Antibody mutations against a cysteine-rich small domain

The target is a bacterial cysteine-rich small domain-containing protein.

Target sequence: MSENYKFVQNTKCEYFPCHKVKNKDKFNCLFCFCPLYMLKDKCGGNFKYKNGIKDCSDCTIPHSENGYDYIMSKMDEVIKKGSERD

Starting antibody Fv, numbered sequentially along each chain: VH: EVQLVESGGGLVQPGGSLRLSCAASGFTINNYTMHWVRQAPGKGLEWVARINPKRDYERYADSVKGRFTISADTSKNTAYLQMNSLRAEDTAVYYCARMISHSKDEDDDEGYWGQGTLVTVSS VL: DIQMTQSPSSLSASVGDRVTITCRASQDFKYGLNDDVAWYQQKPGKAPKLLIYWADDLQSGVPSRFSGSGSGTDFTLTISSLQPEDFATYYCQQEFNGLYTFGQGTKVEIK

Structure prediction before any mutation:
């Protein structure tokens, strides 16, 4: 089975690649809108709170070639948070 | 010509405070990530902190978290390092630097460093 | 934080020698966007000077006798033919997740 589900490039995005990269072919867009955002300060990424809003503009983990594996390693926490009712 | 000039170093007692300044010329600091790097006498380089002034976005080395604050005043084109609760191990030459970044908002293919300012923490 | 360990801590060499300095990261950069390892040269009383960035990219104005290599956890700076002006201390430096770490340095001395 291929692993195509782990990687995608949005080459028509006006900002592609949205960070400086050595090799564009390894730039991952799959989790451009990172699900770890809801983990707040426990996401393990590069973020800052500005005026109460989490700013992840400098975080490059979701865009790394292997970013899928990092994000999925924390998805149990995201699922628990998302399963909490009211 | 790009220049970084550090100032504000000196002698201070343990537990004291100092504020370092890094005056930049030849570029607008709002468009770049600015760094502080220190070097204890006879020792190696240690990264201290960085700031992206446009987003007011800072990171710190674990050794200085909670004691040091990096900031920038874009109207004065100057970065700052506020150092509180100083310890003997904070004794070092402090360099201001502009380093290679992977941010596309920064056109920075070169590193620039100031000459450093000496901070001595001693009784 | 990723620790960077340089080897050797010091070395003595003659003009014309090939010099190799290594740097080992405490963990793989597999979740990094680039191999974000840089090499700096520092002479006494001077600020550091960037030589190599992203593991193997030569900074503009740096002589071609300097080269970088490596991936994963192991990175190398090579000086192919040592010149008198190359006697200095060399540092590797990494960036990951917005945090920066320098190696402890390698002093290159004239034999």
């Amino acid at each position: 089975m291929s692993e195509n589900y782990k990687f995608v490039q949005n080459t028509k995005c006006e900002y592609f690649p949205c960070h400086k990269v050595k090799n564009k072919d390894k730039f991952n867009c799959l989790f451009c809108f990172c699900p770890l955002y809801m983990l707040k300060d426990k996401c393990g990424g590069n973020f800052k709170y500005k005026n109460g809003i989490k700013d992840c503009s400098d975080c490059t983990i979701p865009h790394s070639e292997n970013g899928y594996d990092y994000i999925m390693s924390k998805m149990d926490e995201v699922i628990k948070k998302g399963s909490e009712r009211d | 010509e790009v220049q970084l000039v550090e100032s504000g170093g000196g002698l201070v007692q343990p537990g004291g405070s100092l504020r370092l300044s890094c005056a930049a010329s030849g570029f607008t600091i709002n468009n770049y990530t600015m760094h502080w790097v220190r070097q204890a006498p006879g020792k190696g380089l240690e990264w201290v902190a960085r700031i992206n002034p446009k987003r007011d976005y800072e990171r710190y080395a674990d050794s200085v978290k909670g004691r040091f604050t990096i900031s920038a005043d874009t109207s004065k084109n100057t970065a700052y390092l506020q150092m509180n609760s100083l310890r003997a191990e904070d004794t070092a030459v402090y360099y201001c630097a502009r380093m290679i970044s992977h941010s596309k908002d920064e056109d920075d293919d070169e590193g620039y460093w100031g000459q450093g300012t000496l901070v001595t923490v001693s009784s | 934080d990723i620790q960077m360990t340089q080897s050797p801590s010091s070395l003595s060499a003659s003009v014309g020698d090939r010099v190799t300095i290594t740097c080992r990261a405490s963990q793989d950069f597999k979740y990094g966007l680039n191999d974000d390892v840089a090499w700096y040269q520092q002479k006494p009383g001077k600020a550091p000077k960037l030589l190599i960035y992203w593991a193997d990219d030569l900074q503009s104005g740096v002589p071609s006798r300097f080269s970088g290599s490596g991936s994963g956890t192991d990175f190398t700076l090579t000086i192919s033919s040592l010149q008198p002006e190359d006697f200095a201390t060399y540092y590797c430096q990494q960036e990951f997740n917005g945090l920066y770490t320098f190696g402890q340095g390698t002093k290159v001395e004239i034999k």

The structures and the effects of each mutation are inferred from computational predictions, not measured.

Q: VH Lys104 in CDR-H3 hydrogen-bonds to the backbone of target Pro17 and lies against Cys18, His19 and Lys20. What does mutating lysine 104 to tryptophan do?

A: Computed binding is about the same, so the starting design remains the parent sequence, the best so far. Tryptophan contacts target Tyr15 and Cys18, with a backbone hydrogen bond to the latter, apparently trading one set of contacts for a comparable one.

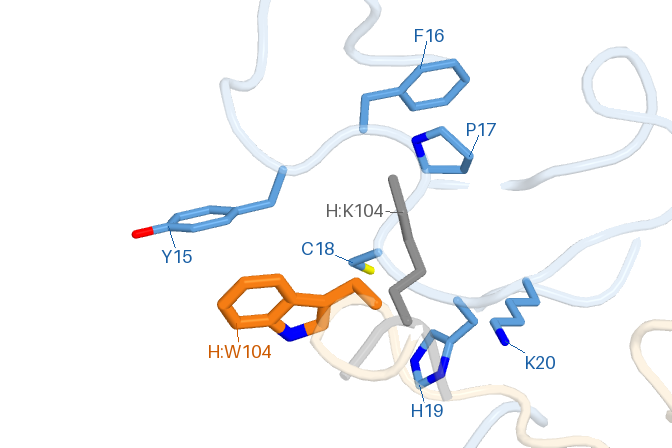
VH lysine 104 to tryptophan near target Tyr15 through Lys20, with the old side chain gray, the new one orange and target residues blue. These views use one predicted model apiece and draw its polar contacts as dashes; the text follows the consensus of the predictions, so the two can differ.

Q: VH Asn52 in CDR-H2 only grazes target Asp58. What follows from mutating asparagine 52 to arginine?

A: Computed binding goes up, and the mutation joins the parent sequence. Arginine forms a salt bridge with target Asp58, probably because it supplies both the reach and the positive charge that asparagine lacks.

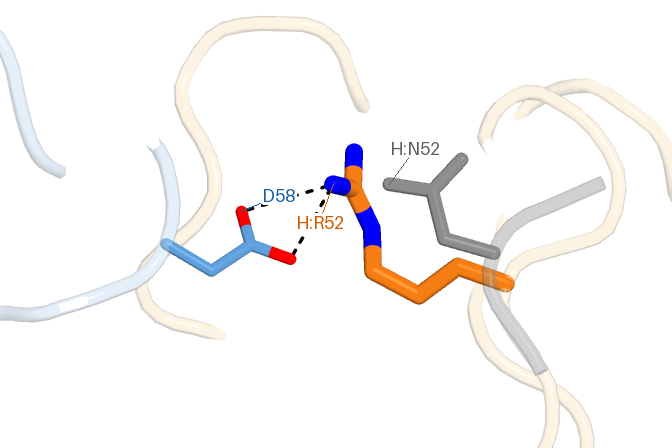
VH asparagine 52 to arginine, beside target Asp58.

Q: VL Asn34 in CDR-L1 touches target Val21 and Lys22 and hydrogen-bonds to the backbone of Lys20 and Lys22. How does asparagine 34 to aspartate fare?

A: It is predicted to stabilize the complex and is carried forward. The packing stays, while the hydrogen bonds now go to the backbone of target Lys22 and Asn23. A carboxylate accepts bonds from backbone amides, and its charge likely suits this lysine-rich loop.

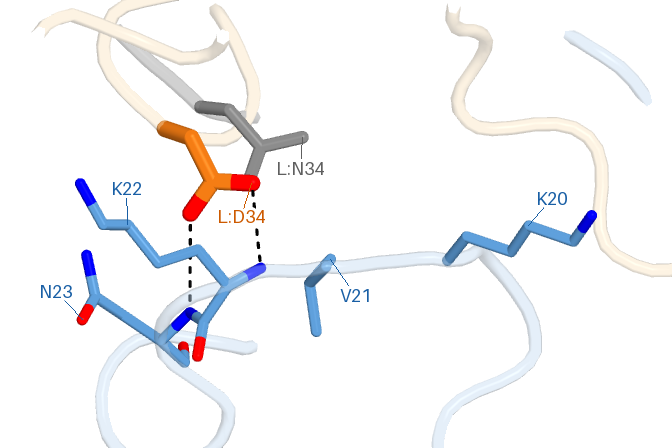
VL asparagine 34 to aspartate, with target Lys20 through Asn23.

Q: VH His102 in CDR-H3 hydrogen-bonds to the backbone of target Lys20 through both its backbone and its side chain. What about histidine 102 to aspartate?

A: Computed binding goes down sharply, and the parent sequence stands. This design cannot be placed reliably on the target, so no contacts are available to explain the drop.

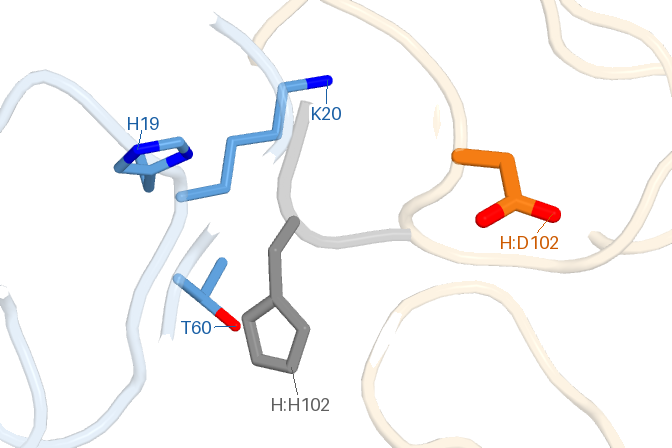
VH histidine 102 to aspartate, overlaid on the parent's pose near target His19, Lys20 and Thr60.

Q: VL Tyr31 in CDR-L1 rests on target Asn66 and Tyr70, and its backbone bonds to target Ser64. What is the effect of tyrosine 31 to methionine?

A: The predicted effect is strongly negative, so tyrosine stays. Methionine keeps those contacts and adds target Ile61, which leaves the loss unexplained. A flexible chain may fit this surface less well than a broad, rigid ring.

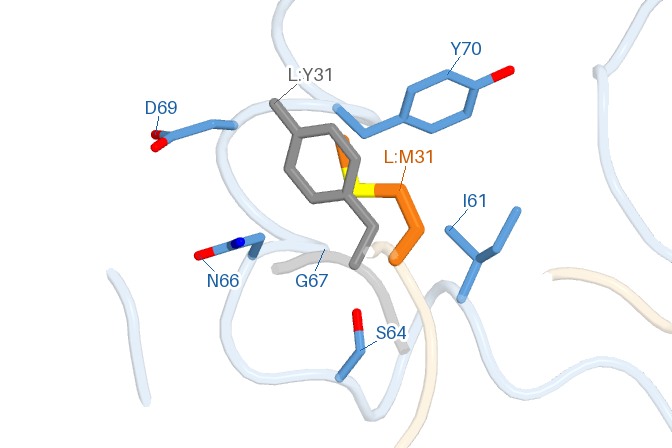
VL tyrosine 31 to methionine, among target Ile61, Ser64, Asn66 and Tyr70.

Q: With its two hydrogen bonds to target Lys20, how does VH His102 respond to the mutation histidine 102 to glutamine?

A: Computed binding goes down, and histidine is retained. The bond between backbones survives, but the side-chain bond disappears, as does one from VL Trp54 to target Lys22. Histidine's ring probably positions its polar group better.

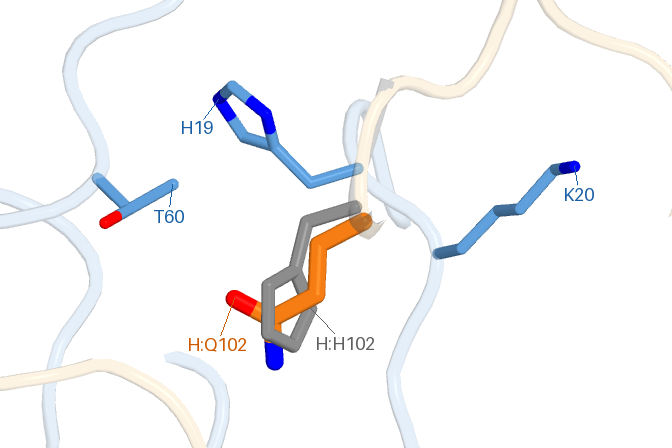
VH histidine 102 to glutamine, near target His19, Lys20 and Thr60.

Q: What happens where VL Tyr31 meets target Ser64, Asn66 and Tyr70 on mutating tyrosine 31 to histidine?

A: The mutation is predicted to destabilize the complex greatly and is dropped. Histidine keeps the bond to target Ser64 and touches Ile61, but leaves Asn66 and Tyr70. VL Lys30, Trp54 and Phe96 also lose contacts. A smaller aromatic ring seems insufficient here.

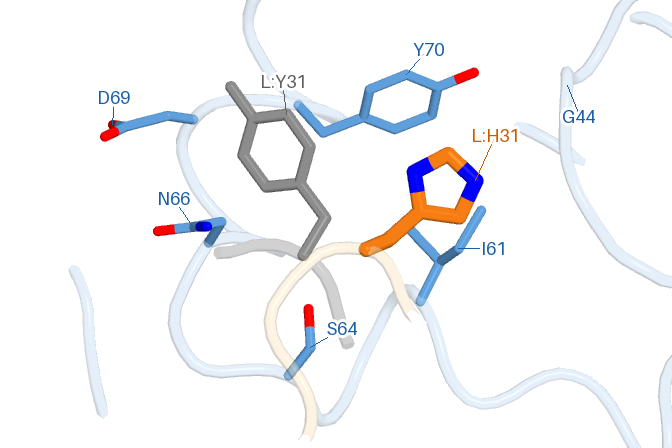
VL tyrosine 31 to histidine, with target Ile61, Ser64, Asn66 and Tyr70.

Q: VH Glu58 in CDR-H2 forms a salt bridge with target Lys48. What does glutamate 58 to methionine do?

A: The predicted effect is roughly neutral, and the parent sequence is unchanged. Methionine makes no lasting target contact, suggesting that the bridge adds little, perhaps because pairing the charges barely repays the cost of displacing their water.

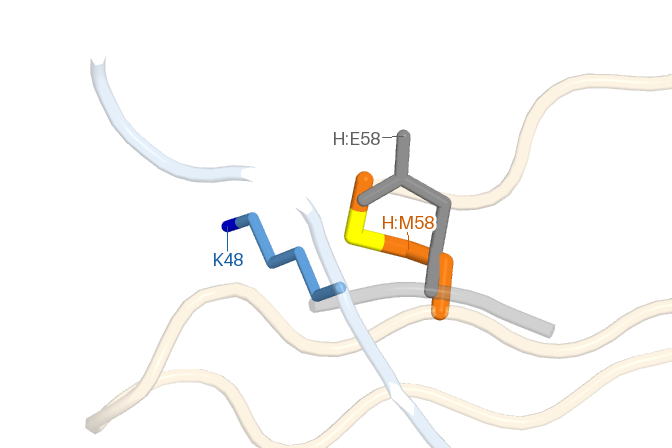
VH glutamate 58 to methionine, beside target Lys48.

Q: VH Ser103 in CDR-H3 makes only glancing contact with target Lys20 and Asp58. How does a design with serine 103 to tyrosine compare?

A: The predicted effect is positive, and this design becomes the parent sequence. Tyrosine lies against target Asp58, plausibly filling space that serine leaves empty. Elsewhere, VL Tyr31 gains contact with target Asp69, while VL Leu33 loses target His63.

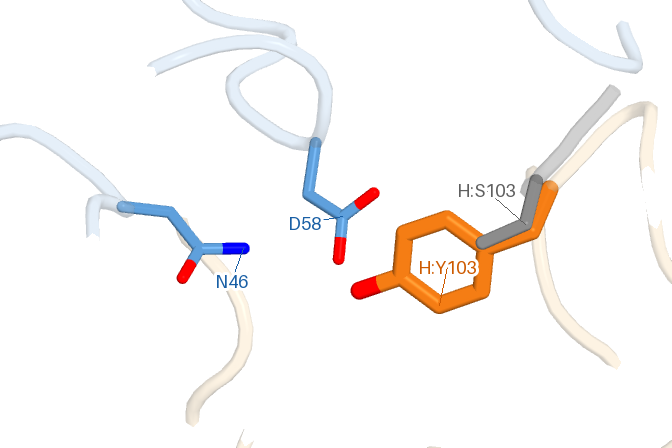
VH serine 103 to tyrosine, near target Asn46 and Asp58.

Q: VL Leu33 in CDR-L1 sits against target Val21 and Thr60. What comes of leucine 33 to tyrosine?

A: Computed binding goes down, so leucine stays. Tyrosine keeps both contacts, reaches target His63 and Ser64, and hydrogen-bonds to His19. However, VL Asp34 loses its hold on target Val21 and Lys22. The larger ring may cost its neighbor more than it gains.

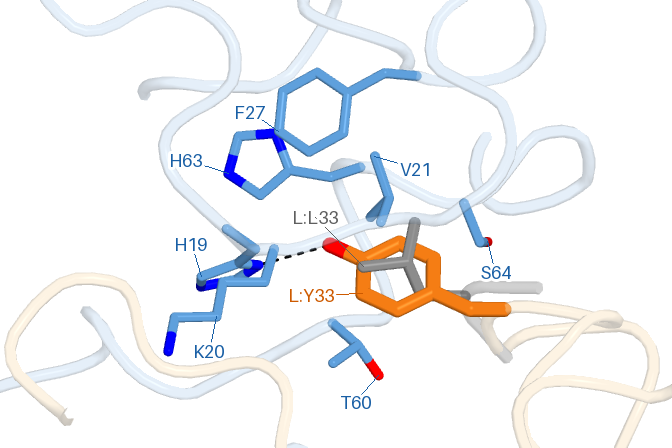
VL leucine 33 to tyrosine, among target His19, Val21, Thr60, His63 and Ser64.

Q: VL Lys30 in CDR-L1 hydrogen-bonds through its backbone to target Asn66. What about lysine 30 to isoleucine?

A: Computed binding hardly moves, and the mutation is not adopted. Isoleucine makes the same backbone bond, which likely explains why the side-chain swap matters little.

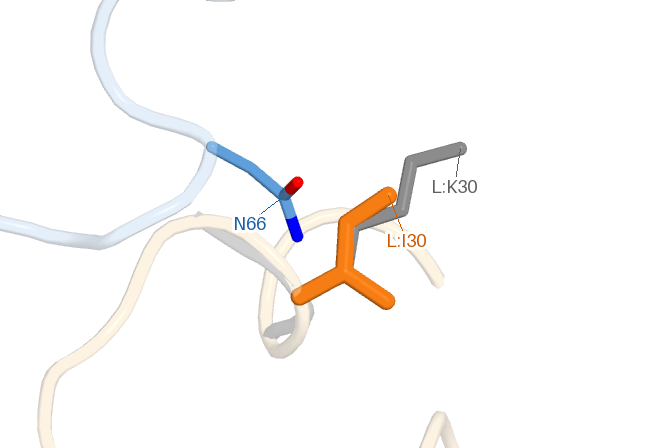
VL lysine 30 to isoleucine, beside target Asn66.

Q: VH Tyr57 in CDR-H2 lies against target Lys48 and Asp58. What follows from tyrosine 57 to alanine?

A: The predicted effect is large and negative, and the parent sequence stands. Alanine scarcely reaches target Lys48, and VH Arg52 and Tyr103 both lose their packing against target Asp58. New contacts appear, including a salt bridge from VH Arg50 to that aspartate, but apparently cannot replace the ring's support.

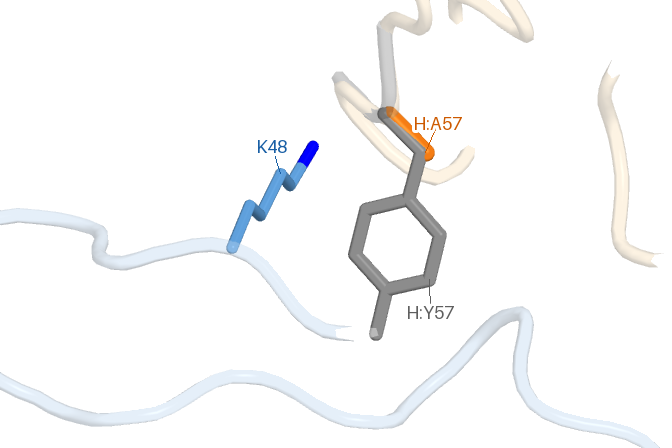
VH tyrosine 57 to alanine near target Lys48, with the parent antibody overlaid on the new pose.

Q: VL Asp34 touches target Val21 and Lys22 and bonds to the backbone of Lys22 and Asn23. How does aspartate 34 to tryptophan fare?

A: It is predicted to destabilize the complex severely and is discarded. Tryptophan preserves the packing but neither hydrogen bond, and VH His102 loses its backbone pairing with target Lys20. Bulk seems a poor substitute for polar contacts with this loop.

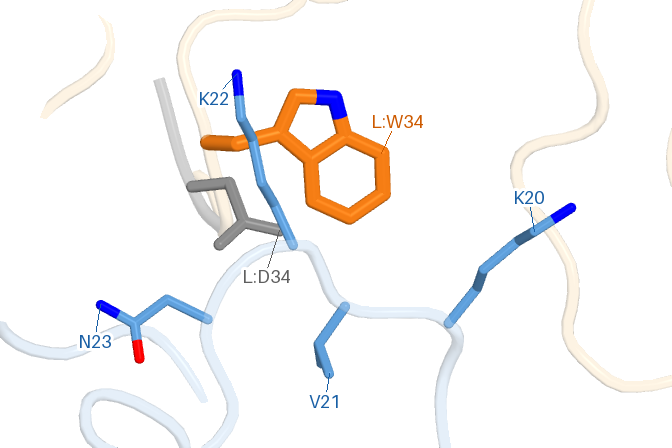
VL aspartate 34 to tryptophan, with target Lys20 through Asn23.

Q: VH Tyr103 rests on target Asp58. What is the effect of tyrosine 103 to arginine?

A: Computed binding goes down steeply, so tyrosine remains. Despite its charge, arginine forms no salt bridge and only brushes target Asp58 and Lys20, while VH Asp107 loses its bond to that lysine. This position appears to favor ring packing over positive charge.

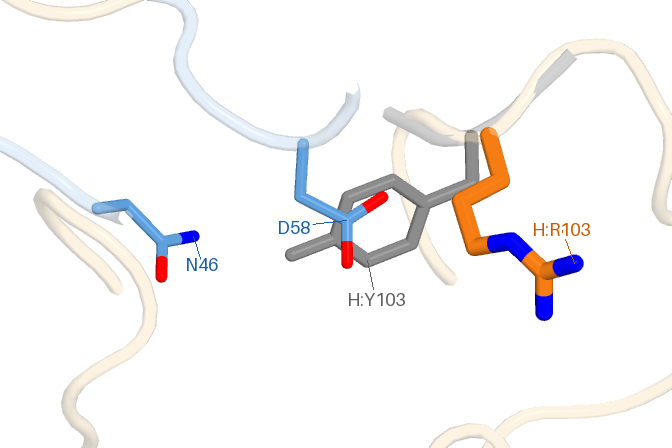
VH tyrosine 103 to arginine, near target Asn46 and Asp58.

Q: VL Tyr31 now contacts target Asn66, Asp69 and Tyr70, besides bonding to Ser64. What does tyrosine 31 to aspartate do?

A: The predicted effect is strongly negative, and the mutation is left out. Aspartate makes only a hydrogen bond to target Asn66, and VL Lys30 and Asn97 lose contacts too. As with methionine and histidine, the missing broad ring is a likely cause.

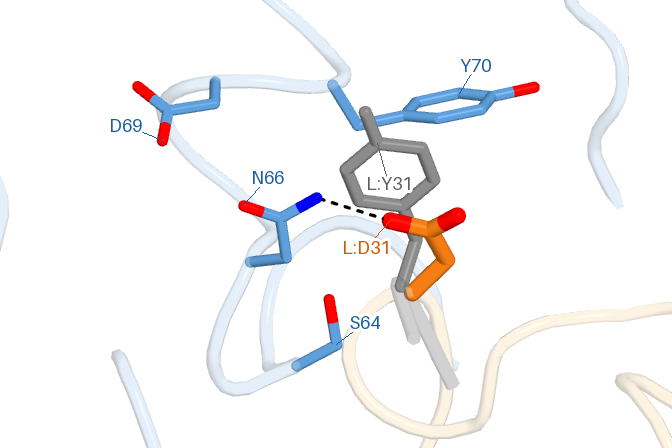
VL tyrosine 31 to aspartate, among target Ser64, Asn66, Asp69 and Tyr70.

Q: VL Asp34 holds the target loop from Val21 through Asn23. What happens with aspartate 34 to serine?

A: Computed binding goes down, though less than with tryptophan, and aspartate is kept. Serine touches only target Lys22 and makes neither bond to the backbone, probably because it is too short and lacks the carboxylate.

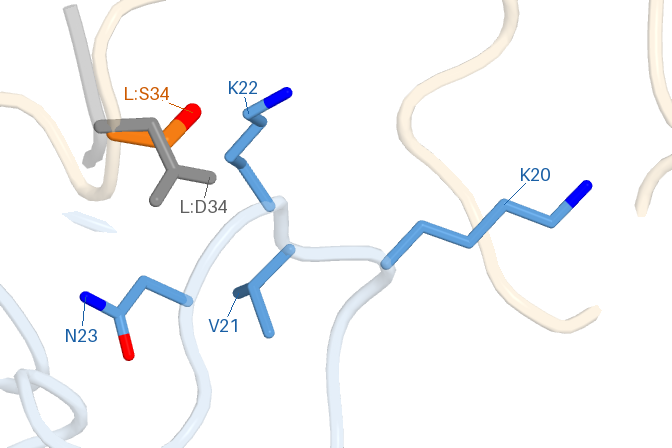
VL aspartate 34 to serine, with target Lys20 through Asn23.

Q: VL Asn97 in CDR-L3 hydrogen-bonds to the backbone of target Gly44 and Asn46 and contacts Gly45, Asn46 and Ile61. What comes of asparagine 97 to leucine?

A: The mutation is predicted to destabilize the complex greatly, leaving the parent sequence in place. Leucine still touches target Asn46 and Ile61, but its similarly sized side chain cannot hydrogen-bond, which likely accounts for much of the loss.

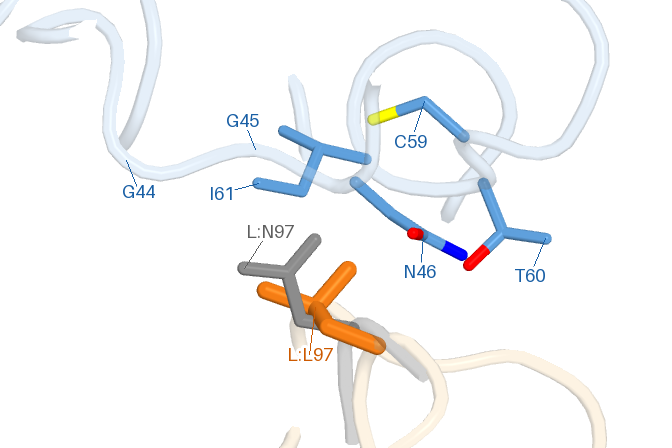
VL asparagine 97 to leucine, near target Gly44, Gly45, Asn46 and Ile61.

The best design overall combines VH asparagine 52 to arginine, VH serine 103 to tyrosine and VL asparagine 34 to aspartate. Its computed binding is far above that of the starting design, although confidence in the modelled interface is moderate.

Final sequence: VH: EVQLVESGGGLVQPGGSLRLSCAASGFTINNYTMHWVRQAPGKGLEWVARIRPKRDYERYADSVKGRFTISADTSKNTAYLQMNSLRAEDTAVYYCARMISHYKDEDDDEGYWGQGTLVTVSS VL: DIQMTQSPSSLSASVGDRVTITCRASQDFKYGLDDDVAWYQQKPGKAPKLLIYWADDLQSGVPSRFSGSGSGTDFTLTISSLQPEDFATYYCQQEFNGLYTFGQGTKVEIK

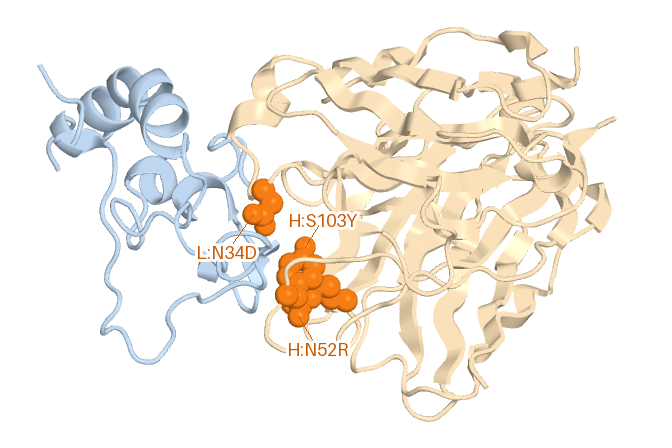
The whole final complex, with the target pale blue, the antibody pale orange and the mutated side chains as orange spheres.

Against this target, the predictions favor surrounding its Asp58 with a long positive side chain at VH 52 and tyrosine rings at VH 57 and 103. Along the target loop from Lys20 through Asn23, they favor side chains that hydrogen-bond to the backbone: histidine at VH 102 and aspartate at VL 34. VL Asn97 serves the same role at target Gly44 and Asn46, while VL Tyr31 covers target Asn66, Asp69 and Tyr70.

The predictions disfavor replacing those tyrosines with smaller or more flexible residues, giving up the side-chain bonds to the target backbone at VH 102, VL 34 or VL 97, and enlarging VL Leu33 to tyrosine. VH 58, VH 104 and VL 30 appear more tolerant, though each is judged on a single mutation.